The target is PhnN, the ribose 1,5-bisphosphate phosphokinase of Pantoea vagans. The site spans several loops, nearby strands and a helical stretch rich in arginine, and the binder is a 122-residue nanobody.

Target sequence: MARLIWLTGPSGSGKDSLLDALRAAPPPRLLIAHRYITRAADAGGENHVALTETEFDRRAALGLFAVSWEAHGFRYGIGCETEQWLLRGQNVVVNGSRLHLAQAQARFGSQLLPVCLQVTPAVLAARLRQRGREDEAEIARRLARAAQPQPDGCLILNNDGALAETVCQLRQILELHQ

Starting nanobody: EVQLVESGGGLVQPGGSLRLSCAASGFLISNFYMSWVRQAPGKGLEWIGEIADDGQLFYNPSLKSLVTISRDNSKNTLYLQMNSLRAEDTATYYCTAIRRLSSDGLHAERYWGQGTTVTVSS

Backbone model:
């Protein structure tokens, strides 16, 4: 049975980097969805499909989003094409929202596989300091965000090591839950 | 056209309490992460804490017992309650609004108020 991975993770966990790695070297039978967002294409570093508010409203009215929500002053959509991909036997990874996991579970049912990306605080702090773009106040902020509890029933995907190891863990999860 | 205006600063005695306000205009605070940051004279910025768009609270662990952050969405206002104030809490206190633009948090719009000064002195 093809599965939809609802990938979540705290700020700084490496979620966008993981998705970029998967797009660059996709595993067999895996598609990585682009979210539809009312944020400009060149803002925020996410590889997403940028829509105006008007375009988003039109698609929403036509039922073209399997799941949609609002956060951070923006609107987000998971396209209904993901359902077609699942029907064609493709696993799907979605950049998910922790707060909207229940909505996704209601839509996708037993095909949904919640996966939480995790980084230990020490590793996260080291990565942020090595990057050199954040001061101690911003590091403290991101560490507090990363300490949030994980949702119940979420499979843990550890991102403390090399990105290739994280990709390997994800492939193992998909093999075990087919 | 985002505007953040802090108020409630002033002179307070050691051991005293103070409540700071930050009135926001040009956006709904319920759509943003709303934060407090302070800067003591001659020091760097120190993050105090924040309230996320969903209402969840996060604090700097070194300050957690001394401060309480809250908001009133109907007044579009953020608050910082400070208790048991000490001389080292003398600083300019800034309100910030953060709109997260990526899941990794590296891309964000950030807006700053002009700050309100708190002086803790006998």
């Amino acid at each position: 049975m093809a599965r939809l991975i609802w990938l979540t993770g705290p700020s700084g966990s490496g979620k966008d980097s993981l998705l970029d790695a998967l797009r660059a070297a996709p595993p067999p039978r895996l598609l990585i969805a682009h979210r539809y967002i009312t944020r400009a294409a060149d803002a925020g570093g996410e590889n997403h499909v940028a829509l105006t508010e008007t375009e988003f409203d039109r698609r929403a009215a036509l039922g073209l989003f399997a799941v949609s929500w609002e956060a951070h002053g923006f609107r987000y959509g998971i396209g209904c094409e993901t359902e077609q991909w699942l029907l064609r036997g493709q696993n799907v990874v979605v950049n998910g929202s922790r707060l909207h996991l229940a909505q996704a579970q209601a839509r996708f049912g037993s095909q949904l596989l919640p996966v939480c990306l995790q980084v230990t605080p020490a590793v996260l702090a080291a990565r942020l300091r090595q990057r050199g773009r954040e001061d101690e106040a911003e590091i403290a902020r991101r560490l507090a965000r990363a300490a949030q509890p994980q949702p119940d029933g979420c499979l843990i995907l550890n991102n403390d090591g090399a990105l290739a190891e994280t990709v390997c863990q994800l492939r193992q999860i998909l093999e075990l839950h087919q | 056209e985002v505007q953040l205006v802090e108020s409630g600063g002033g002179l307070v005695q050691p051991g005293g309490s103070l409540r700071l306000s930050c009135a926001a205009s040009g956006f709904l605070i319920s759509n943003f992460y709303m934060s407090w940051v302070r800067q003591a004279p001659g020091k760097g910025l120190e993050w105090i804490g924040e309230i996320a768009d969903d209402g969840q609270l996060f604090y700097n662990p070194s300050l957690k017992s001394l401060v309480t952050i809250s908001r009133d969405n109907s007044k579009n206002t953020l608050y910082l309650q400070m208790n048991s104030l000490r001389a080292e809490d003398t600083a300019t206190y800034y309100c910030t609004a953060i709109r997260r633009l990526s899941s990794d948090g590296l891309h964000a719009e950030r807006y700053w108020g002009q700050g309100t000064t708190v002086t803790v002195s006998s």

Residues are numbered sequentially along each chain, not by an antibody scheme. Every structure and binding effect here is computed, and none is measured.

## Mutant 1: I98W

In the binder's CDR3 loop, Ile98 rests against target Arg141. Might I98W be expected to bind more poorly?

Result: Yes, poorer binding is expected than for the starting design, which remains the current lead. No reliable pose emerges, so crowding by the large indole ring is only a guess.

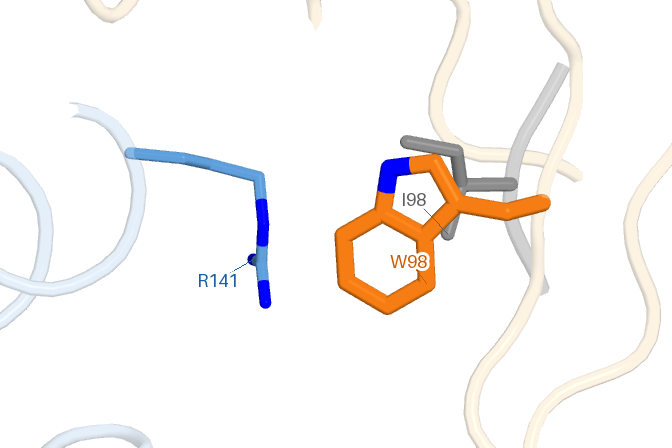
I98W beside target Arg141, with the old side chain gray, the new one orange and the target blue. Each close-up shows one of several predicted models, with close polar atoms joined by dashes; the text counts only contacts that most of the models share.

## Mutant 2: R110H

Binder Arg110, in CDR3, forms a salt bridge with target Glu138. Which label fits R110H: beneficial, detrimental or neutral?

Result: Detrimental, by prediction, and it is dropped. The modelled complex is too uncertain to interpret, but a shorter, mostly uncharged histidine would probably replace that bridge poorly.

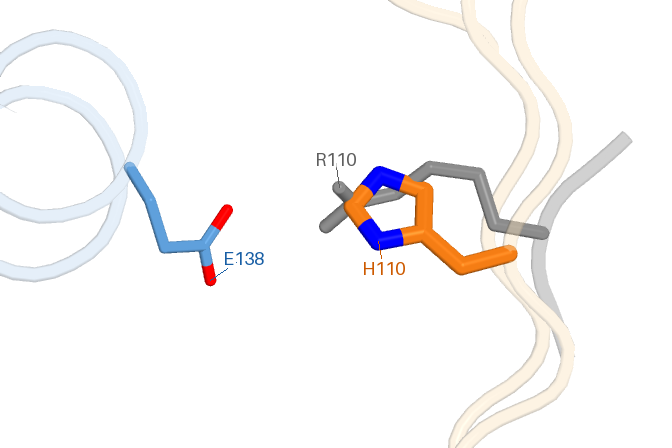
R110H with target Glu138.

## Mutant 3: Q56Y

In CDR2, Gln56 hydrogen-bonds to target Gln148. Does Q56Y make a better, worse or equivalent binder?

Result: A better predicted binder, which becomes the current lead. Tyr56 lies against Gln148, while binder Gly105 and Leu106 lose contacts with target Arg142 and Arg131. The ring may offer a broader packing surface, at least in this version of the interface.

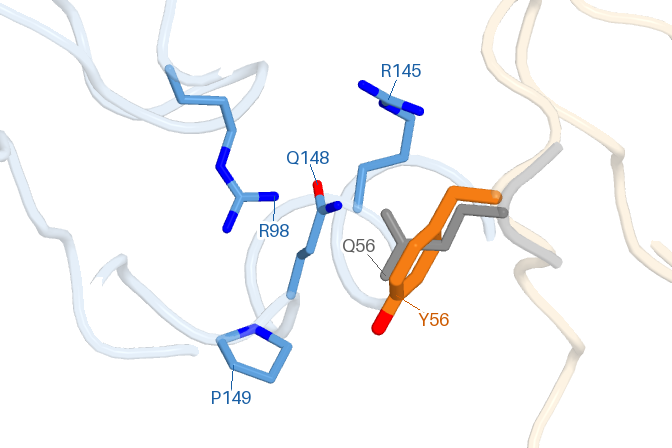
Q56Y among target Arg98, Arg145, Gln148 and Pro149.

## Mutant 4: Y33D, R100E, A108Y

Tyr33 in CDR1 touches target His72 and Arg145, hydrogen-bonding to the latter. In CDR3, Arg100 touches His72 and sits near the like-charged Arg145, while Ala108 has no steady contact. Are Y33D, R100E and A108Y together worth making?

Result: Probably, yes. A large gain in binding is predicted, and all three enter the current lead. Asp33 hydrogen-bonds to target His72 and forms salt bridges with Arg141 and Arg145. Glu100 hydrogen-bonds to target Ser11, Tyr108 only grazes the surface, and binder Arg110 loses its bridge to target Glu138. Adding acids and removing a positive charge near the target's arginines plausibly explains the gain, though no single mutation can be credited.

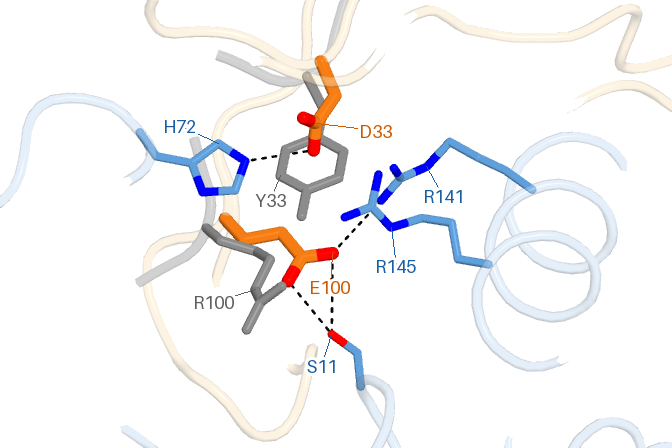
R100E and Y33D with target Ser11, His72, Arg141 and Arg145.

## Mutant 5: S103A

Ser103 in CDR3 hydrogen-bonds to target Asp16. What does S103A do to affinity?

Result: It lowers predicted affinity slightly, so serine stays. Ala103 bonds through its backbone to target Gly12 and Asp16, and binder Glu100 loses its bond to target Ser11. Backbone contacts may only partly make up for the missing hydroxyl.

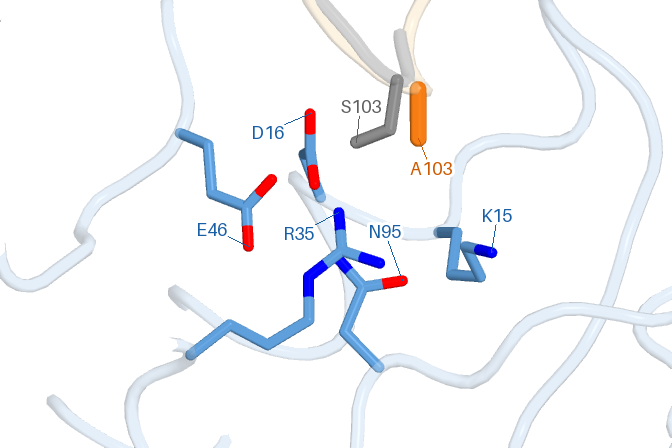
S103A among target Lys15, Asp16, Arg35, Glu46 and Asn95.

## Mutant 6: A52Y

Ala52 in CDR2 just brushes target Arg145. Does A52Y gain or lose affinity compared with the current lead?

Result: It loses affinity in the prediction and is set aside. Tyr52 hydrogen-bonds to target Arg145 and Gln148, but binder Asp33 loses its bridge to target Arg141, and binder Asp54 and Tyr56 lose packing. The bulky ring seems to make its contacts at its neighbours' expense.

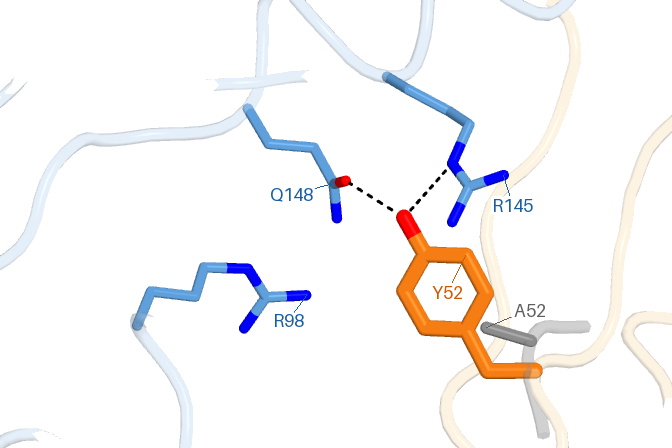
A52Y with target Arg98, Arg145 and Gln148.

## Mutant 7: N31S

Asn31 in CDR1 sits against target His72 and Gly73. Might N31S weaken binding?

Result: Yes, weaker binding is expected, and asparagine stays. Ser31 scarcely reaches either residue, suggesting that it is too short to cover this target loop.

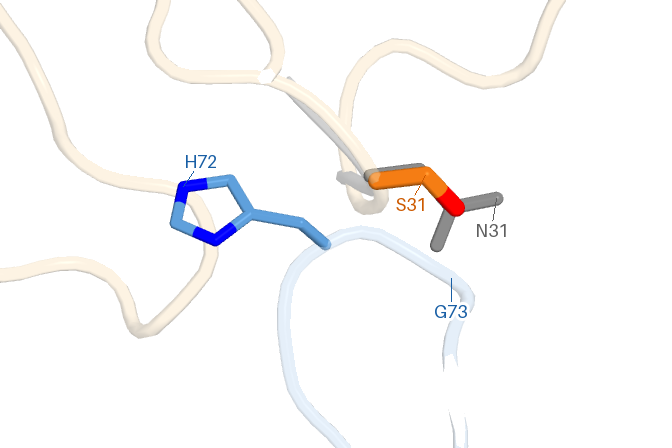
N31S beside target His72 and Gly73.

## Mutant 8: Y56Q, R99Q, Y108A

Binder Tyr56 lies against target Gln148. In CDR3, Arg99 rests on target His72 and Phe74, and Tyr108 skims target Arg133, Glu134, Glu138 and Arg142. Is combining Y56Q, R99Q and Y108A beneficial, detrimental or neutral?

Result: Detrimental to computed binding, so none is kept. Gln56 hydrogen-bonds to target Arg98 and Gln148, Gln99 retains the packing and bonds to the backbone of His72, and Ala108 makes little contact. Binder Asp33, however, loses its hold on His72. That may contribute, but the mutations cannot be separated here.

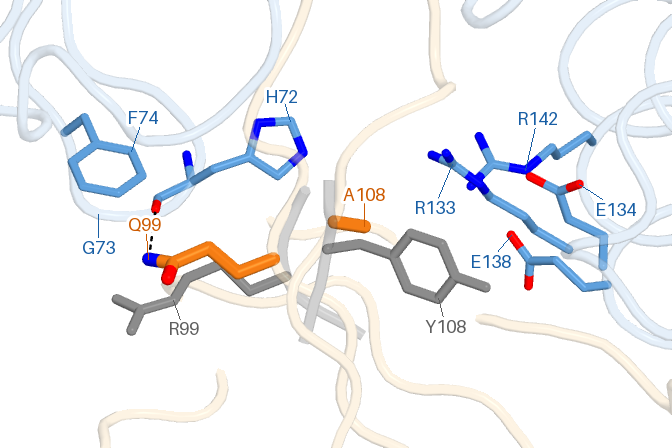
R99Q and Y108A with target His72, Phe74, Arg133, Glu134, Glu138 and Arg142.

## Mutant 9: L106D

In the current lead, Leu106 of CDR3 touches target Arg131 and bonds through its backbone to target Arg133. Is the L106D binder better, worse or equivalent?

Result: Slightly better, as modelled, and it becomes the current lead. Asp106 forms salt bridges with both arginines. The gain may be small because pairing charges costs them some hydration, and leucine's packing is given up.

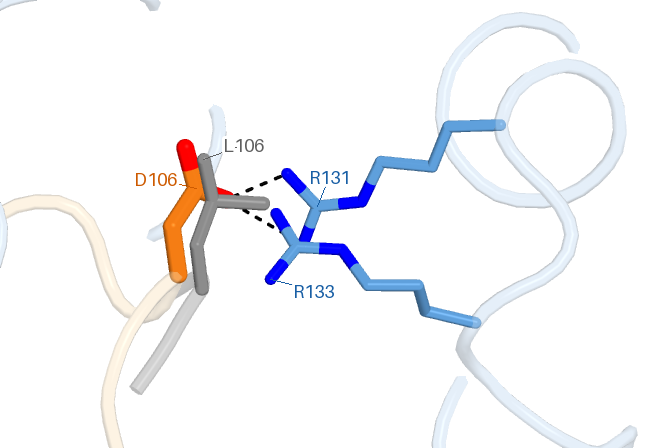
L106D with target Arg131 and Arg133.

## Mutant 10: E50W

Glu50 in CDR2 lies against target Arg141 and forms salt bridges with it and Arg145. Is E50W worth making?

Result: Probably not; binding is predicted to fall sharply, and glutamate stays. Trp50 touches both arginines but cannot balance their charge, while binder Trp47 and Asp33 lose contact with target Arg141 and His72, respectively. Lost charge pairing and added bulk are the likely causes.

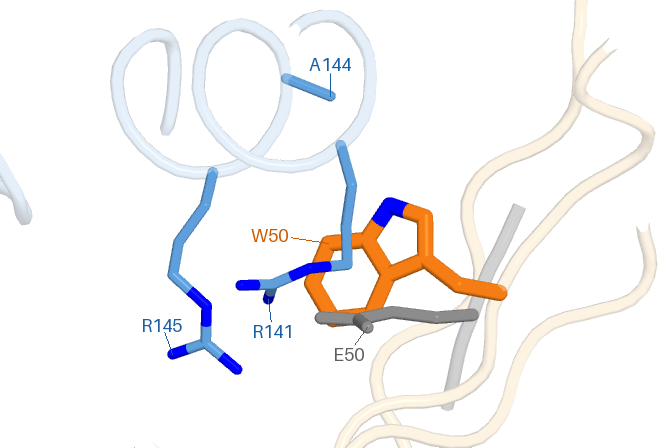
E50W with target Arg141, Ala144 and Arg145.

## Mutant 11: Y56Q

Tyr56 in CDR2 still rests on target Gln148. What does Y56Q alone do to affinity?

Result: Nothing meaningful; predicted affinity holds steady, and tyrosine is retained. Gln56 replaces the packing with a hydrogen bond to Gln148. Tyrosine's earlier advantage apparently depends on the rest of the interface, which has since changed. This also hints that the loss in mutant 8 involves R99Q or Y108A.

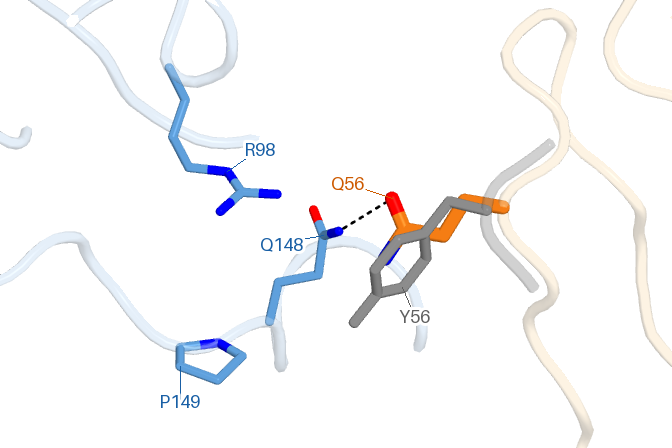
Y56Q with target Arg98, Gln148 and Pro149.

## Mutant 12: D53T

Asp53 in CDR2 touches target His72 and hydrogen-bonds to its backbone. Does D53T gain or lose affinity?

Result: Neither; computed affinity is conserved, and the current lead stands. Thr53 keeps the packing without the bond. Binder Asp33 loses contact with His72, while binder Asp54 gains a salt bridge to target Arg98, which may compensate.

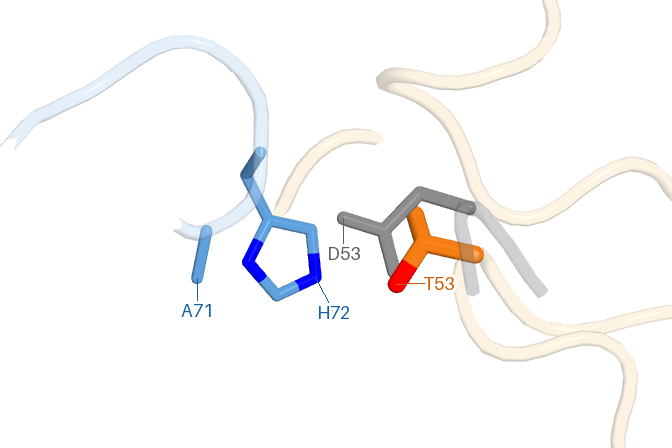
D53T beside target Ala71 and His72.

## Mutant 13: L101Y

Leu101 in CDR3 nestles against target Arg39 and Phe74, with its backbone bonded to Arg39. Might L101Y bind more poorly?

Result: No; similar binding is expected, and leucine stays. Tyr101 makes the same contacts, suggesting that this patch accepts either an aliphatic or an aromatic side chain.

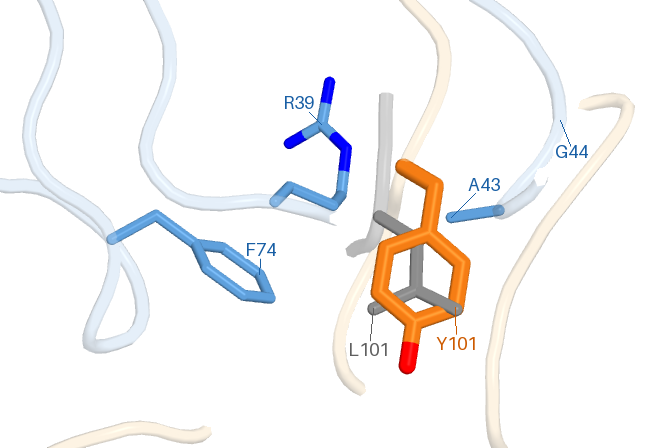
L101Y among target Arg39, Ala43, Gly44 and Phe74.

## Mutant 14: N31R, F58H, S103H

Binder Asn31 touches target His72 and Gly73, and Phe58 in CDR2 covers target Arg145 and Gln148. Binder Ser103 now touches target Lys15 and hydrogen-bonds to Asp16 and Asn95. Which label suits N31R, F58H and S103H together: beneficial, detrimental or neutral?

Result: Detrimental, by prediction, and the set is dropped. Arg31 keeps only the Gly73 contact, while His58 touches target Ala144 and Arg145 and bonds to Gln148. His103 bonds to target Lys15, Arg35 and Asn95 but not Asp16, and binder His107 lets go of target Gly45. The contacts do not single out a cause.

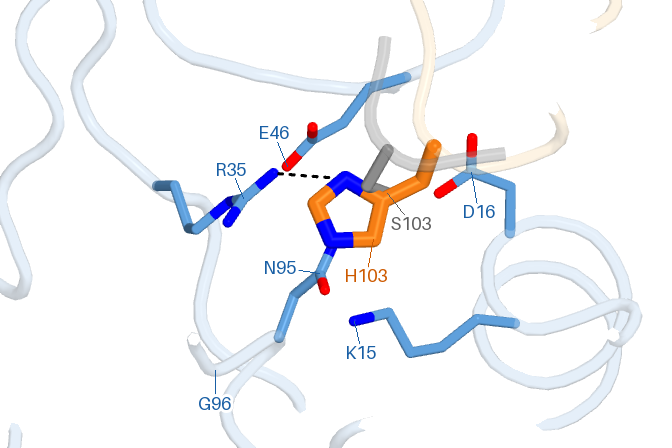
S103H among target Lys15, Asp16, Arg35, Glu46 and Asn95.

## Mutant 15: N31S, D104W, Y108Q

Binder Asn31 rests on target His72 and Gly73, and binder Tyr108 grazes target Glu134 and Arg142. Asp104 in CDR3 shares a backbone hydrogen bond with target Gly12 and lies against the target's like-charged Asp16. Do N31S, D104W and Y108Q make a better, worse or equivalent binder?

Result: A slightly worse one, as modelled, so the current lead is unchanged. Ser31 again makes little contact. Trp104 touches target Gly14 and bonds to Ser17 and, through its backbone, Arg131, while Gln108 bonds to target Glu138. Since N31S alone is unfavorable in an earlier lead, the other mutations may offset part of its cost, but neither is tested separately.

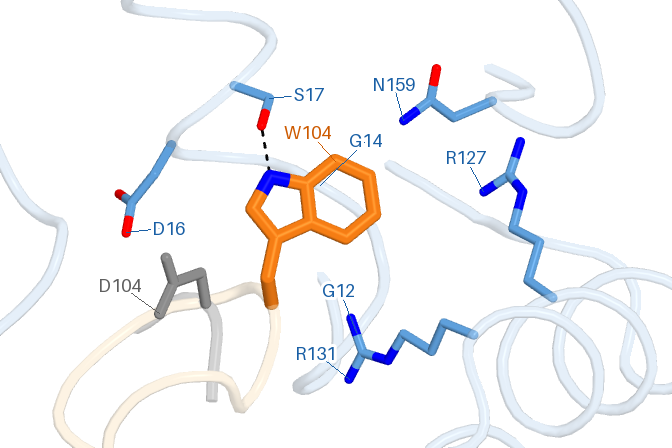
D104W among target Gly12, Gly14, Asp16, Ser17 and Arg131.

## The final design and what the target wants

The best design is mutant 9, which carries Y33D, Q56Y, R100E, L106D and A108Y. It is predicted to bind far better than the start, and its interface is modelled with confidence.

Final sequence: EVQLVESGGGLVQPGGSLRLSCAASGFLISNFDMSWVRQAPGKGLEWIGEIADDGYLFYNPSLKSLVTISRDNSKNTLYLQMNSLRAEDTATYYCTAIRELSSDGDHYERYWGQGTTVTVSS

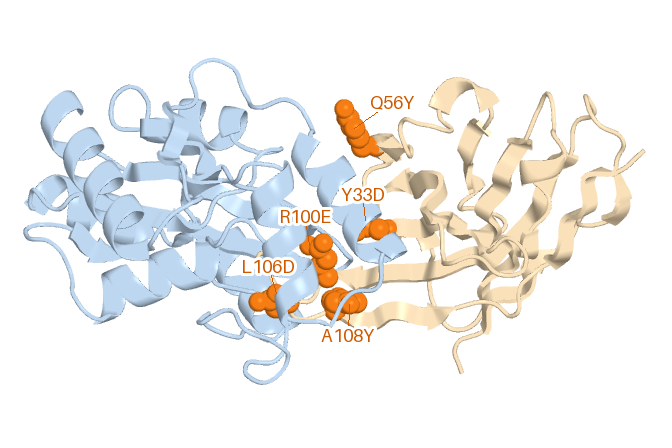
The final complex, with the target pale blue, the binder pale orange and side chains that differ from the start as orange spheres.

Above all, the predictions favor acidic side chains facing the target's arginines. Binder Asp33, Glu50 and Glu100 gather around target Arg141, with the first two also reaching Arg145. Of these, only Glu50 is tested alone. Binder Asp106 adds a little at target Arg131 and Arg133. The preference is local, since binder Arg110 is favored over histidine opposite target Asp135 and Glu138.

Around these charges, the predictions favor keeping the binder's polar Asn31, aliphatic Ile98 and small, hydrogen-bonding Ser103. Its Trp47 and Phe58 supply aromatic packing, though neither is varied alone. The binder has some freedom at 53 (aspartate or threonine), at 101 (leucine or tyrosine) and, in the final design, at 56 (tyrosine or glutamine). The predictions argue against large aromatic residues at binder positions 52 and 98, and most strongly against trading the charge of Glu50 for the bulk of tryptophan.